# Antibody Fv design against a bacterial tetratricopeptide repeat protein

Target sequence: MNLETFKASIAADTPPAATSCALQALWYDAKGQWDKAHELAQQEPDPIGAWVHAYLHRVEGDENNAGYWYKRADKPHSKAELSAEWDEISSALLAGD

Starting Fv (heavy chain H: and light chain L: are each numbered sequentially; unprefixed residues belong to the target): VH: EVQLLESGGRLVQPGGSLTLSCAASGFSISRYNMSWLRQAPGKGLEWVSGILRLFGIPYYAASVKGRFTISRDNSKNTLYLQMNSLTADDTAVYYCAKGAPGSISDRYLSYWGQGTLVTVSS VL: DIQMTQSPSTLSASVGDRVNITCRASQSIENYLAWYQQKPGKAPKFLMYKASNLVTGVPSRFSGSGSGTEFTLTISSLQPDDFATYYCQHGYTNPLTFGQGTKVEIK

Here is the predicted structure of the unmutated complex.
Amino acid sequence: MNLETFKASIAADTPPAATSCALQALWYDAKGQWDKAHELAQQEPDPIGAWVHAYLHRVEGDENNAGYWYKRADKPHSKAELSAEWDEISSALLAGD
Amino acid sequence: EVQLLESGGRLVQPGGSLTLSCAASGFSISRYNMSWLRQAPGKGLEWVSGILRLFGIPYYAASVKGRFTISRDNSKNTLYLQMNSLTADDTAVYYCAKGAPGSISDRYLSYWGQGTLVTVSS
Amino acid sequence: DIQMTQSPSTLSASVGDRVNITCRASQSIENYLAWYQQKPGKAPKFLMYKASNLVTGVPSRFSGSGSGTEFTLTISSLQPDDFATYYCQHGYTNPLTFGQGTKVEIK
């Protein structure tokens, strides 16, 4: 599945089959269900789980907590637009399949 | 410090068109789901349309789908509702509402403007 | 679409009374329920979220309970400021829908 197809799936009621907890977390965040996204990110092993966690804490505006999770993920603390970071993380996860 | 100011409500004839605006301040509309709601005189609340924060994906109540278009201009921090093919059933006070923060849930409506009246009458 | 049904439609009570407002969903919404308060001529005010969580600044006499399909808003000791119409709203799926409202009147 490529990024365009993954983005298009946000219009559906459920995430695409055979997607990781990390991809599903990003899907639910885009659907406006942050609590569900956070739950799924907690199920994903580090460092990927930490990277999604960091992004989700940026979404809620908790930059200090986001910084902790970026360090755990071995990623720089992103200052990109939230949609651009969503694209970056999703692309990386889709390519690593 | 959060403010939502709706404008553009007026008297229109059946079949007419109207655009509502909602100027936001104290927050960026790109960070929250935004909604339009309405309340007919002496009636309850009805959700009309929303726009998802991340990619601006619009969604609509069945009663307005195909006639109404929600949009936003992030550079002006403004939400819009284009209303076409208006009928008497569309007469209401229209509210702009900001979604709640993600940690609460984006599907709750944490702040509402004071509303703008649309009247559809001959 | 998920239908939200409130009862009663109108409730008359005295200052100091305990009042309960119920909200029923046509299918399970887990705990994704919000309550709003609206006074005449004013916009609705966000009161509670996730069925039982009080919005900051809302008086502690307000409480909420329930999950699944049945929910209750309780005012433990009604005050003059609580005269208003109350709406429940599910946040479970699109479209968002509201109950018909419960008008609380002081005797």

Nothing was measured here; all structures and effects on binding came from computational prediction.

## Round 1: H:R107K

In the starting design, the first reference, H:R107 in CDR-H3 lay against Q33 in a target loop and hydrogen-bonded to it. With H:R107K, the binder was predicted to hold the target more loosely, and the mutation was dropped. Lysine still touched Q33 but made no hydrogen bond. Since the charge was unchanged, arginine's longer reach and extra donors probably mattered.

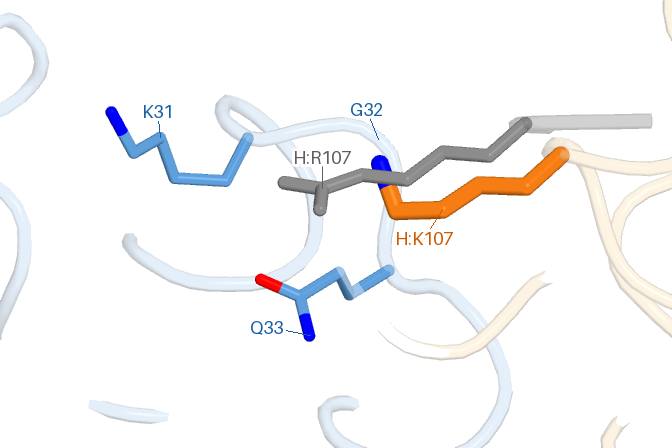
H:R107K beside target K31, G32 and Q33, with the old side chain gray, the new one orange and target residues blue. Only one of the repeated predictions is pictured each time, with dashes for its possible hydrogen bonds; a bond that most other predictions lack is treated as absent in the text.

## Round 2: H:P58I

H:P58 in CDR-H2 had no lasting contact with the target. With H:P58I, the binder ranked far below the reference in predicted binding. No reliable bound structure emerged, and the mutation was discarded. Direct contacts did not explain this, but proline's rigid backbone may have helped position the neighboring residues that did touch the target.

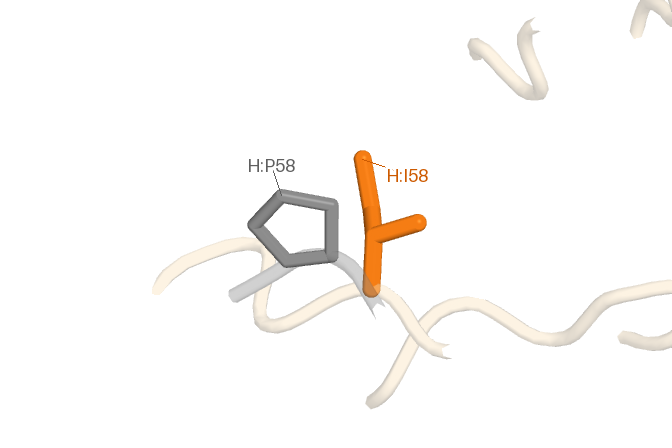
The site of H:P58I, with no target residue near enough to be drawn.

## Round 3: H:L54M+H:D106S

H:L54 in CDR-H2 nestled against target helix residues A30, S83 and W86, while H:D106 in CDR-H3 rested on G32. The double variant's affinity was estimated to be lower than the reference's, so neither mutation was kept. Methionine touched the same three residues, and H:S106 formed a backbone-to-backbone hydrogen bond with G32. The contacts showed no obvious loss. Either methionine's flexibility or the missing negative charge could have been responsible.

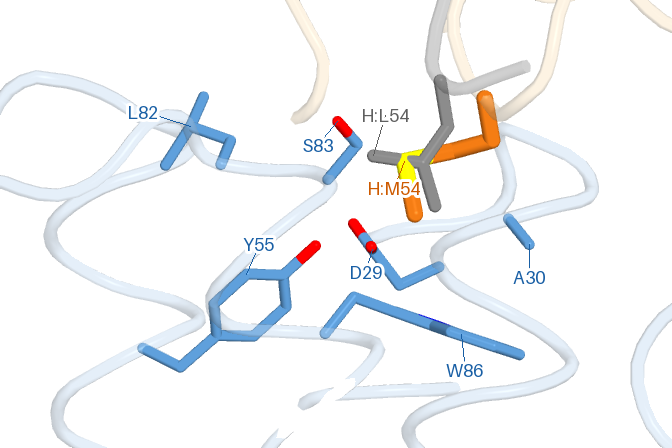
H:L54M among target D29, A30, Y55, L82, S83 and W86.

## Round 4: H:L52Y+H:L54I

Both leucines sat in CDR-H2, H:L52 against target K31 and H:L54 against A30, S83 and W86. When H:L52Y+H:L54I was made, predicted binding fell sharply, and the reference stayed. The variant could not be placed on the target with confidence. Tyrosine is bulkier than leucine and isoleucine branches closer to the backbone, so either might have spoiled a close fit.

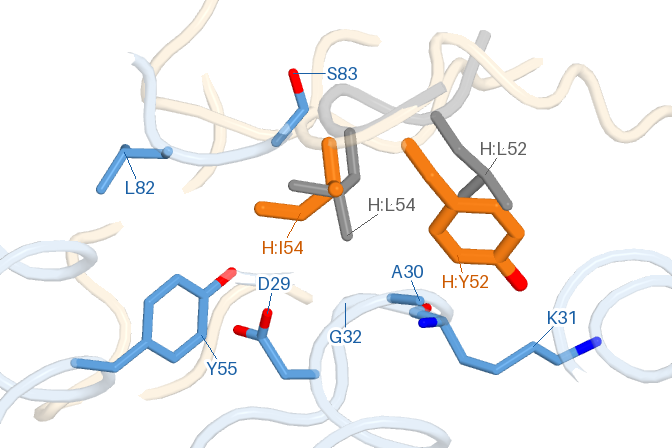
H:L52Y+H:L54I near target D29, A30, K31, G32, Y55, L82 and S83.

## Round 5: H:F55V

The ring of H:F55 in CDR-H2 lay among target K7, I10, S83 and W86, bridging two helices. H:F55V was predicted to bind much more loosely and was not kept. Its binding mode was uncertain. Valine is also hydrophobic, but it probably could not reproduce the shape and reach of the phenyl ring in this largely nonpolar patch.

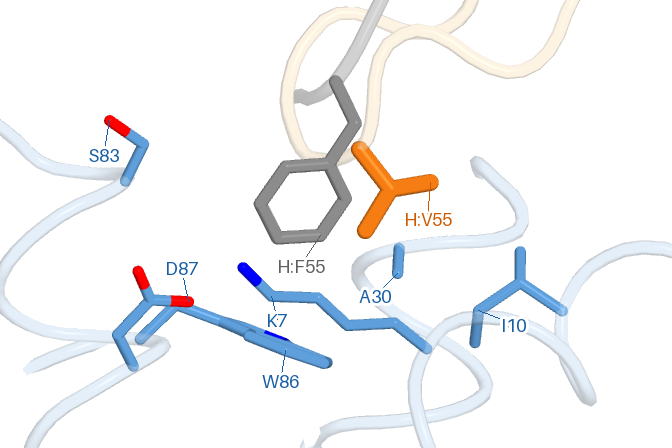
H:F55V with target K7, I10, A30, S83, W86 and D87.

## Round 6: H:S105N+H:Y108F

In CDR-H3, H:S105 only grazed target G32, and H:Y108 had no consistent contact. With H:S105N+H:Y108F, the binder ranked above the reference in predicted binding and replaced it. Neither new side chain engaged the target steadily, but two hydrogen bonds to target backbone appeared elsewhere, from H:N33 to G32 and from H:D106 to W34. The pair may have settled CDR-H3 into a more suitable shape, though neither mutation could be credited separately.

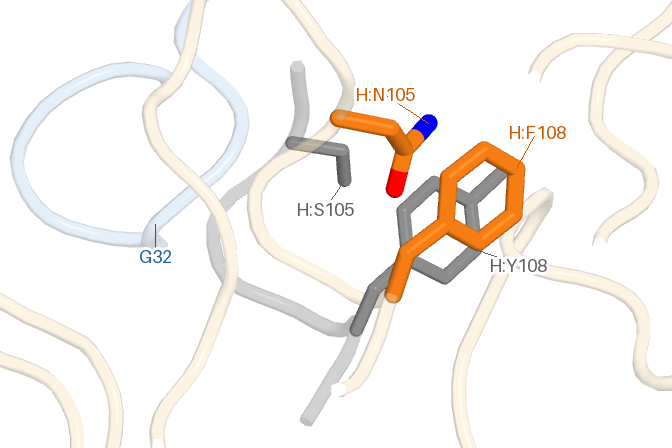
H:S105N+H:Y108F near target G32.

## Round 7: H:D106Q

H:D106 now touched target G32, Q33 and W34 and hydrogen-bonded to the W34 backbone. The H:D106Q variant's estimated affinity was far lower than the reference's, so aspartate stayed. No dependable complex was obtained. W34 lies at the start of a helix, where exposed backbone NH groups tend to favor a negative charge, and a neutral amide may have been a poor substitute.

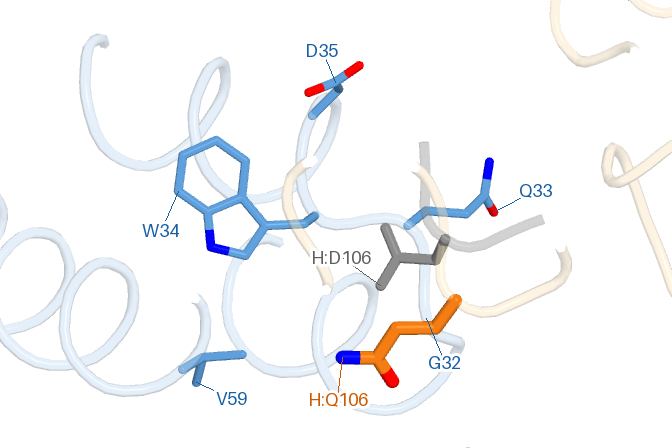
H:D106Q with target G32, Q33, W34, D35 and V59.

## Round 8: L:Y32W

L:Y32 in CDR-L1 just brushed target D35. Making L:Y32W sent predicted binding down steeply, and it was set aside. Tryptophan pressed against D35, while the hydrogen bond from H:N33 to G32 and a contact between H:L54 and L82 disappeared. The larger ring may have nudged the Fv out of position, gaining little against a charged residue while disturbing the heavy chain's fit.

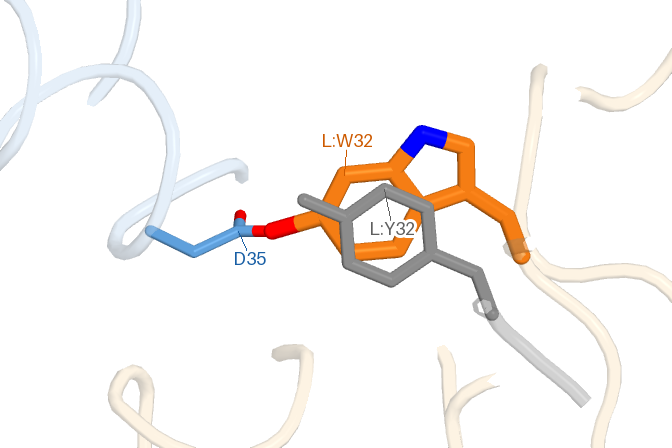
L:Y32W beside target D35.

## Round 9: H:F55W

In the current reference, H:F55 touched target A30 as well as K7, I10, S83 and W86. H:F55W was predicted to bind far less tightly and was not adopted. The prediction settled on no trustworthy arrangement. Together with valine, this suggested a site of closely defined size, where an aromatic ring was not enough if it was too large.

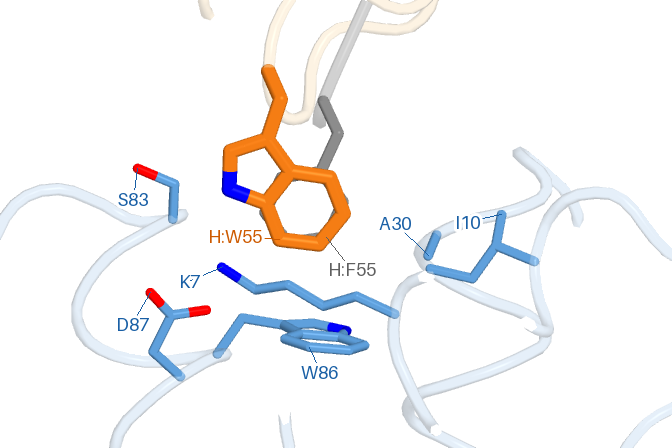
H:F55W with target K7, I10, A30, S83, W86 and D87.

## Round 10: H:R53N+H:G102D

H:R53 in CDR-H2 formed a salt bridge with target D29, and H:G102 in CDR-H3 lightly touched W34 and D35. With H:R53N+H:G102D, the binder ranked well below the reference in predicted binding, and both mutations were dropped. There was no credible complex to inspect. Asparagine could not supply the salt bridge, and aspartate added bulk and negative charge near D35; either could have caused the decline.

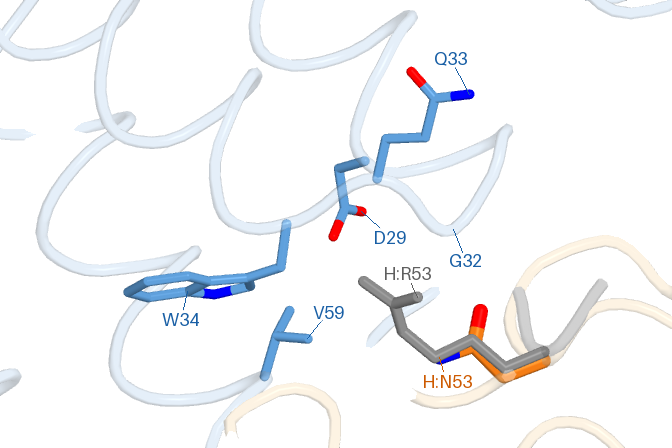
The H:R53N mutation with target D29, G32, Q33, W34 and V59.

## Round 11: H:F55G

This mutation removed the ring that H:F55 placed among target K7, I10, A30, S83 and W86. The variant's affinity was estimated to be much lower than the reference's, and phenylalanine was retained. The binder's placement was again unresolved. Glycine presumably left the patch unfilled and may also have loosened the loop.

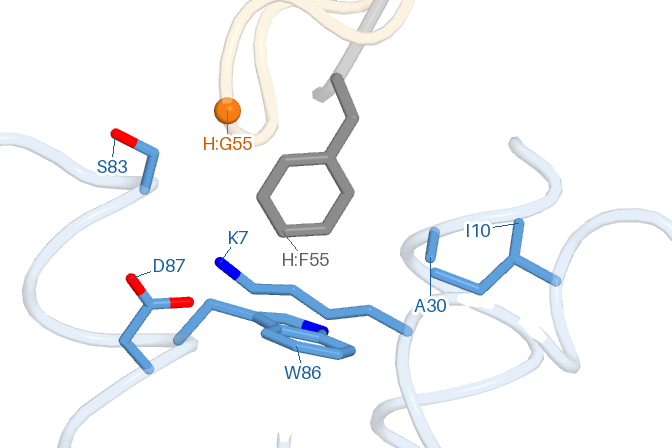
H:F55G with target K7, I10, A30, S83, W86 and D87.

## Round 12: H:D106E

H:D106 lay along target G32, Q33 and W34, with one hydrogen bond to the W34 backbone. When H:D106E was made, predicted binding went up, and this variant became the reference. Glutamate touched G32 and W34 and hydrogen-bonded to the backbones of both Q33 and W34. H:R53 also regained a hydrogen bond to the D29 backbone. The extra methylene probably let the carboxylate reach the helix start more easily. Glutamine, of similar length, had fared poorly, which pointed to a need for the charge.

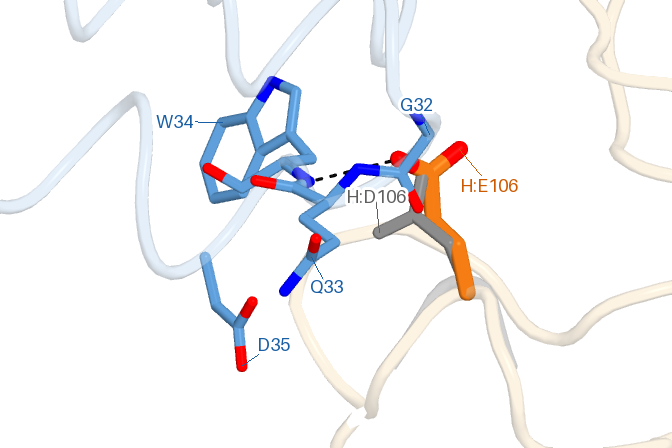
H:D106E with target G32, Q33, W34 and D35.

## Round 13: H:E106K

H:E106 rested on target G32 and W34 and bonded to the Q33 and W34 backbones. H:E106K was predicted to bind much more loosely, so glutamate stayed. The variant yielded no convincing bound structure. Lysine's positive amine cannot accept hydrogen bonds from backbone NH groups, consistent with a site that preferred an acid.

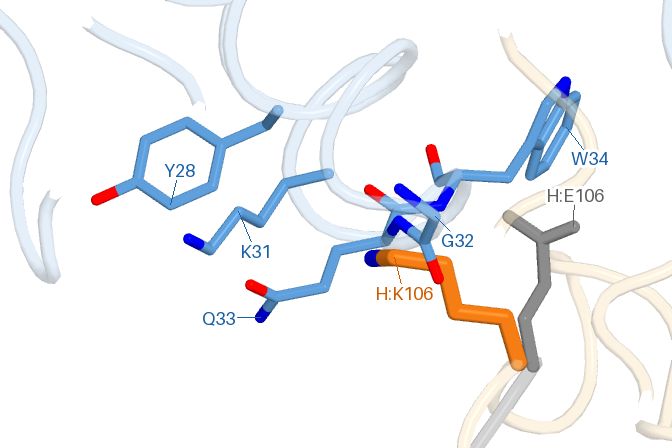
H:E106K laid onto the earlier design's pose, with target Y28, K31, G32, Q33 and W34.

## Round 14: L:P95I

L:P95 in CDR-L3 made no regular contact with the target. With L:P95I, the binder ranked above the reference in predicted binding and took its place. Isoleucine had no steady contact either, but neighboring L:N94 gained a hydrogen bond to the K31 backbone, while H:N33 lost its bond to G32. Removing proline may have freed CDR-L3 to approach the target, although trading one bond for another did not fully explain the gain.

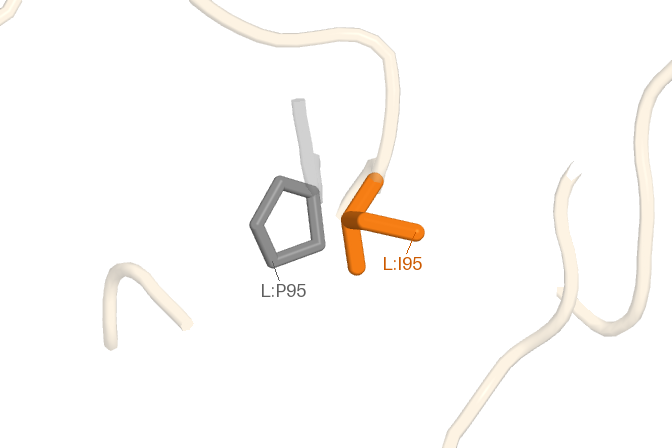
The site of L:P95I, with no target residue within drawing range.

## Round 15: H:I57L+H:S103E

H:I57 in CDR-H2 leaned on target I10, and H:S103 in CDR-H3 had only marginal contact with W34 and E60. The double variant's estimated affinity was close to the reference's, and it was not carried forward. Leucine preserved the hydrophobic contact with I10, while H:E103 sat near the like-charged E60. Both changes may have been tolerated, or a benefit from one may have offset a cost from the other.

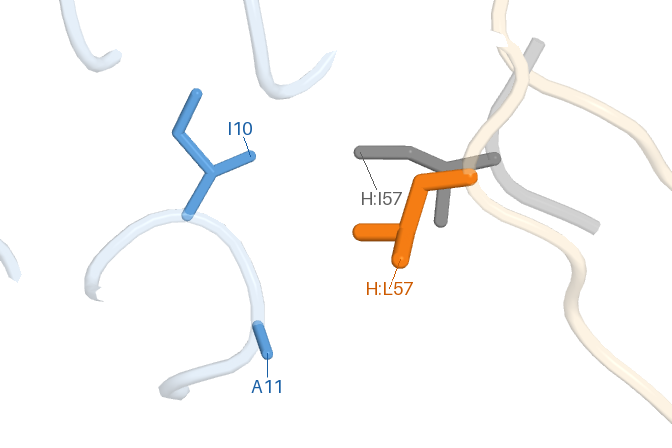
The H:I57L mutation beside target I10 and A11.

## Round 16: H:N33Y

H:N33 in CDR-H1 by now only skimmed target G32. Making H:N33Y lowered predicted binding, and the reference was unchanged. Tyrosine found no stable contact, and the surrounding interface shifted. H:R31 touched L82 and came near the like-charged R58, and H:R53 met V59. Lost were the hydrogen bonds from H:R53 to the D29 backbone and from H:Y59 to K31, along with the contact between H:L54 and L82. The bulky ring probably displaced nearby CDR-H2.

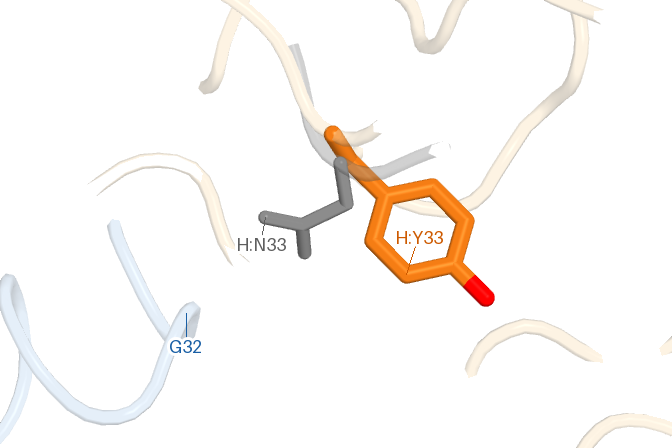
H:N33Y near target G32.

## Final design

The best design came from round 14 and carried H:S105N+H:Y108F+H:D106E+L:P95I. Its predicted binding was far better than the starting design's, and its interface was modelled with confidence.

Final sequence: VH: EVQLLESGGRLVQPGGSLTLSCAASGFSISRYNMSWLRQAPGKGLEWVSGILRLFGIPYYAASVKGRFTISRDNSKNTLYLQMNSLTADDTAVYYCAKGAPGSINERFLSYWGQGTLVTVSS VL: DIQMTQSPSTLSASVGDRVNITCRASQSIENYLAWYQQKPGKAPKFLMYKASNLVTGVPSRFSGSGSGTEFTLTISSLQPDDFATYYCQHGYTNILTFGQGTKVEIK

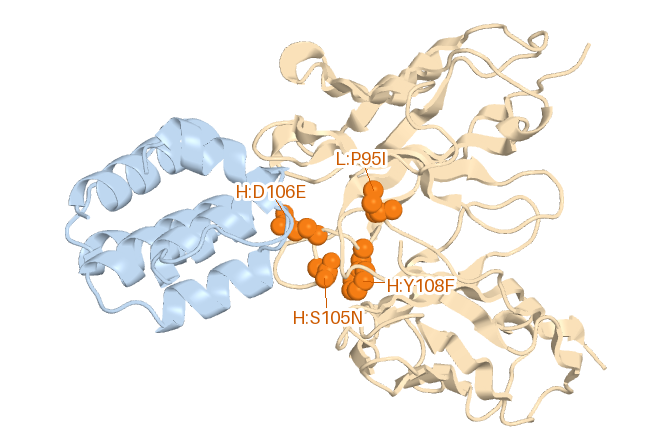
The whole final complex, with the target pale blue, the binder pale orange and side chains that differ from the start as orange spheres.

## What the predictions favored

The predictions favored close-fitting hydrophobic side chains in CDR-H2, against the target patch formed by K7, I10, A30, L82, S83 and W86. Phenylalanine at H:55 beat both smaller and larger replacements. Leucines at H:52 (against K31) and H:54 were best left alone, though they were changed only in double variants. H:57 appeared to accept isoleucine or leucine against I10.

Along target D29 to D35, the predictions favored polar partners, many bonding to backbone. H:106 called for an acid, preferably glutamate, at the W34 backbone, and H:107 for arginine over lysine beside Q33. The final model also held salt bridges from H:R53 to D29 and from L:K50 to D35. H:Y59, H:R107 and L:N94 hydrogen-bonded to K31, and H:R31 to the backbones of R58 and V59.

Away from direct contact, H:S105N+H:Y108F and L:P95I were favored, probably through loop shape. The changes to avoid, by these predictions, were larger rings at H:33 and L:32, glutamine or lysine at H:106, isoleucine in place of H:P58, and the combination H:R53N+H:G102D.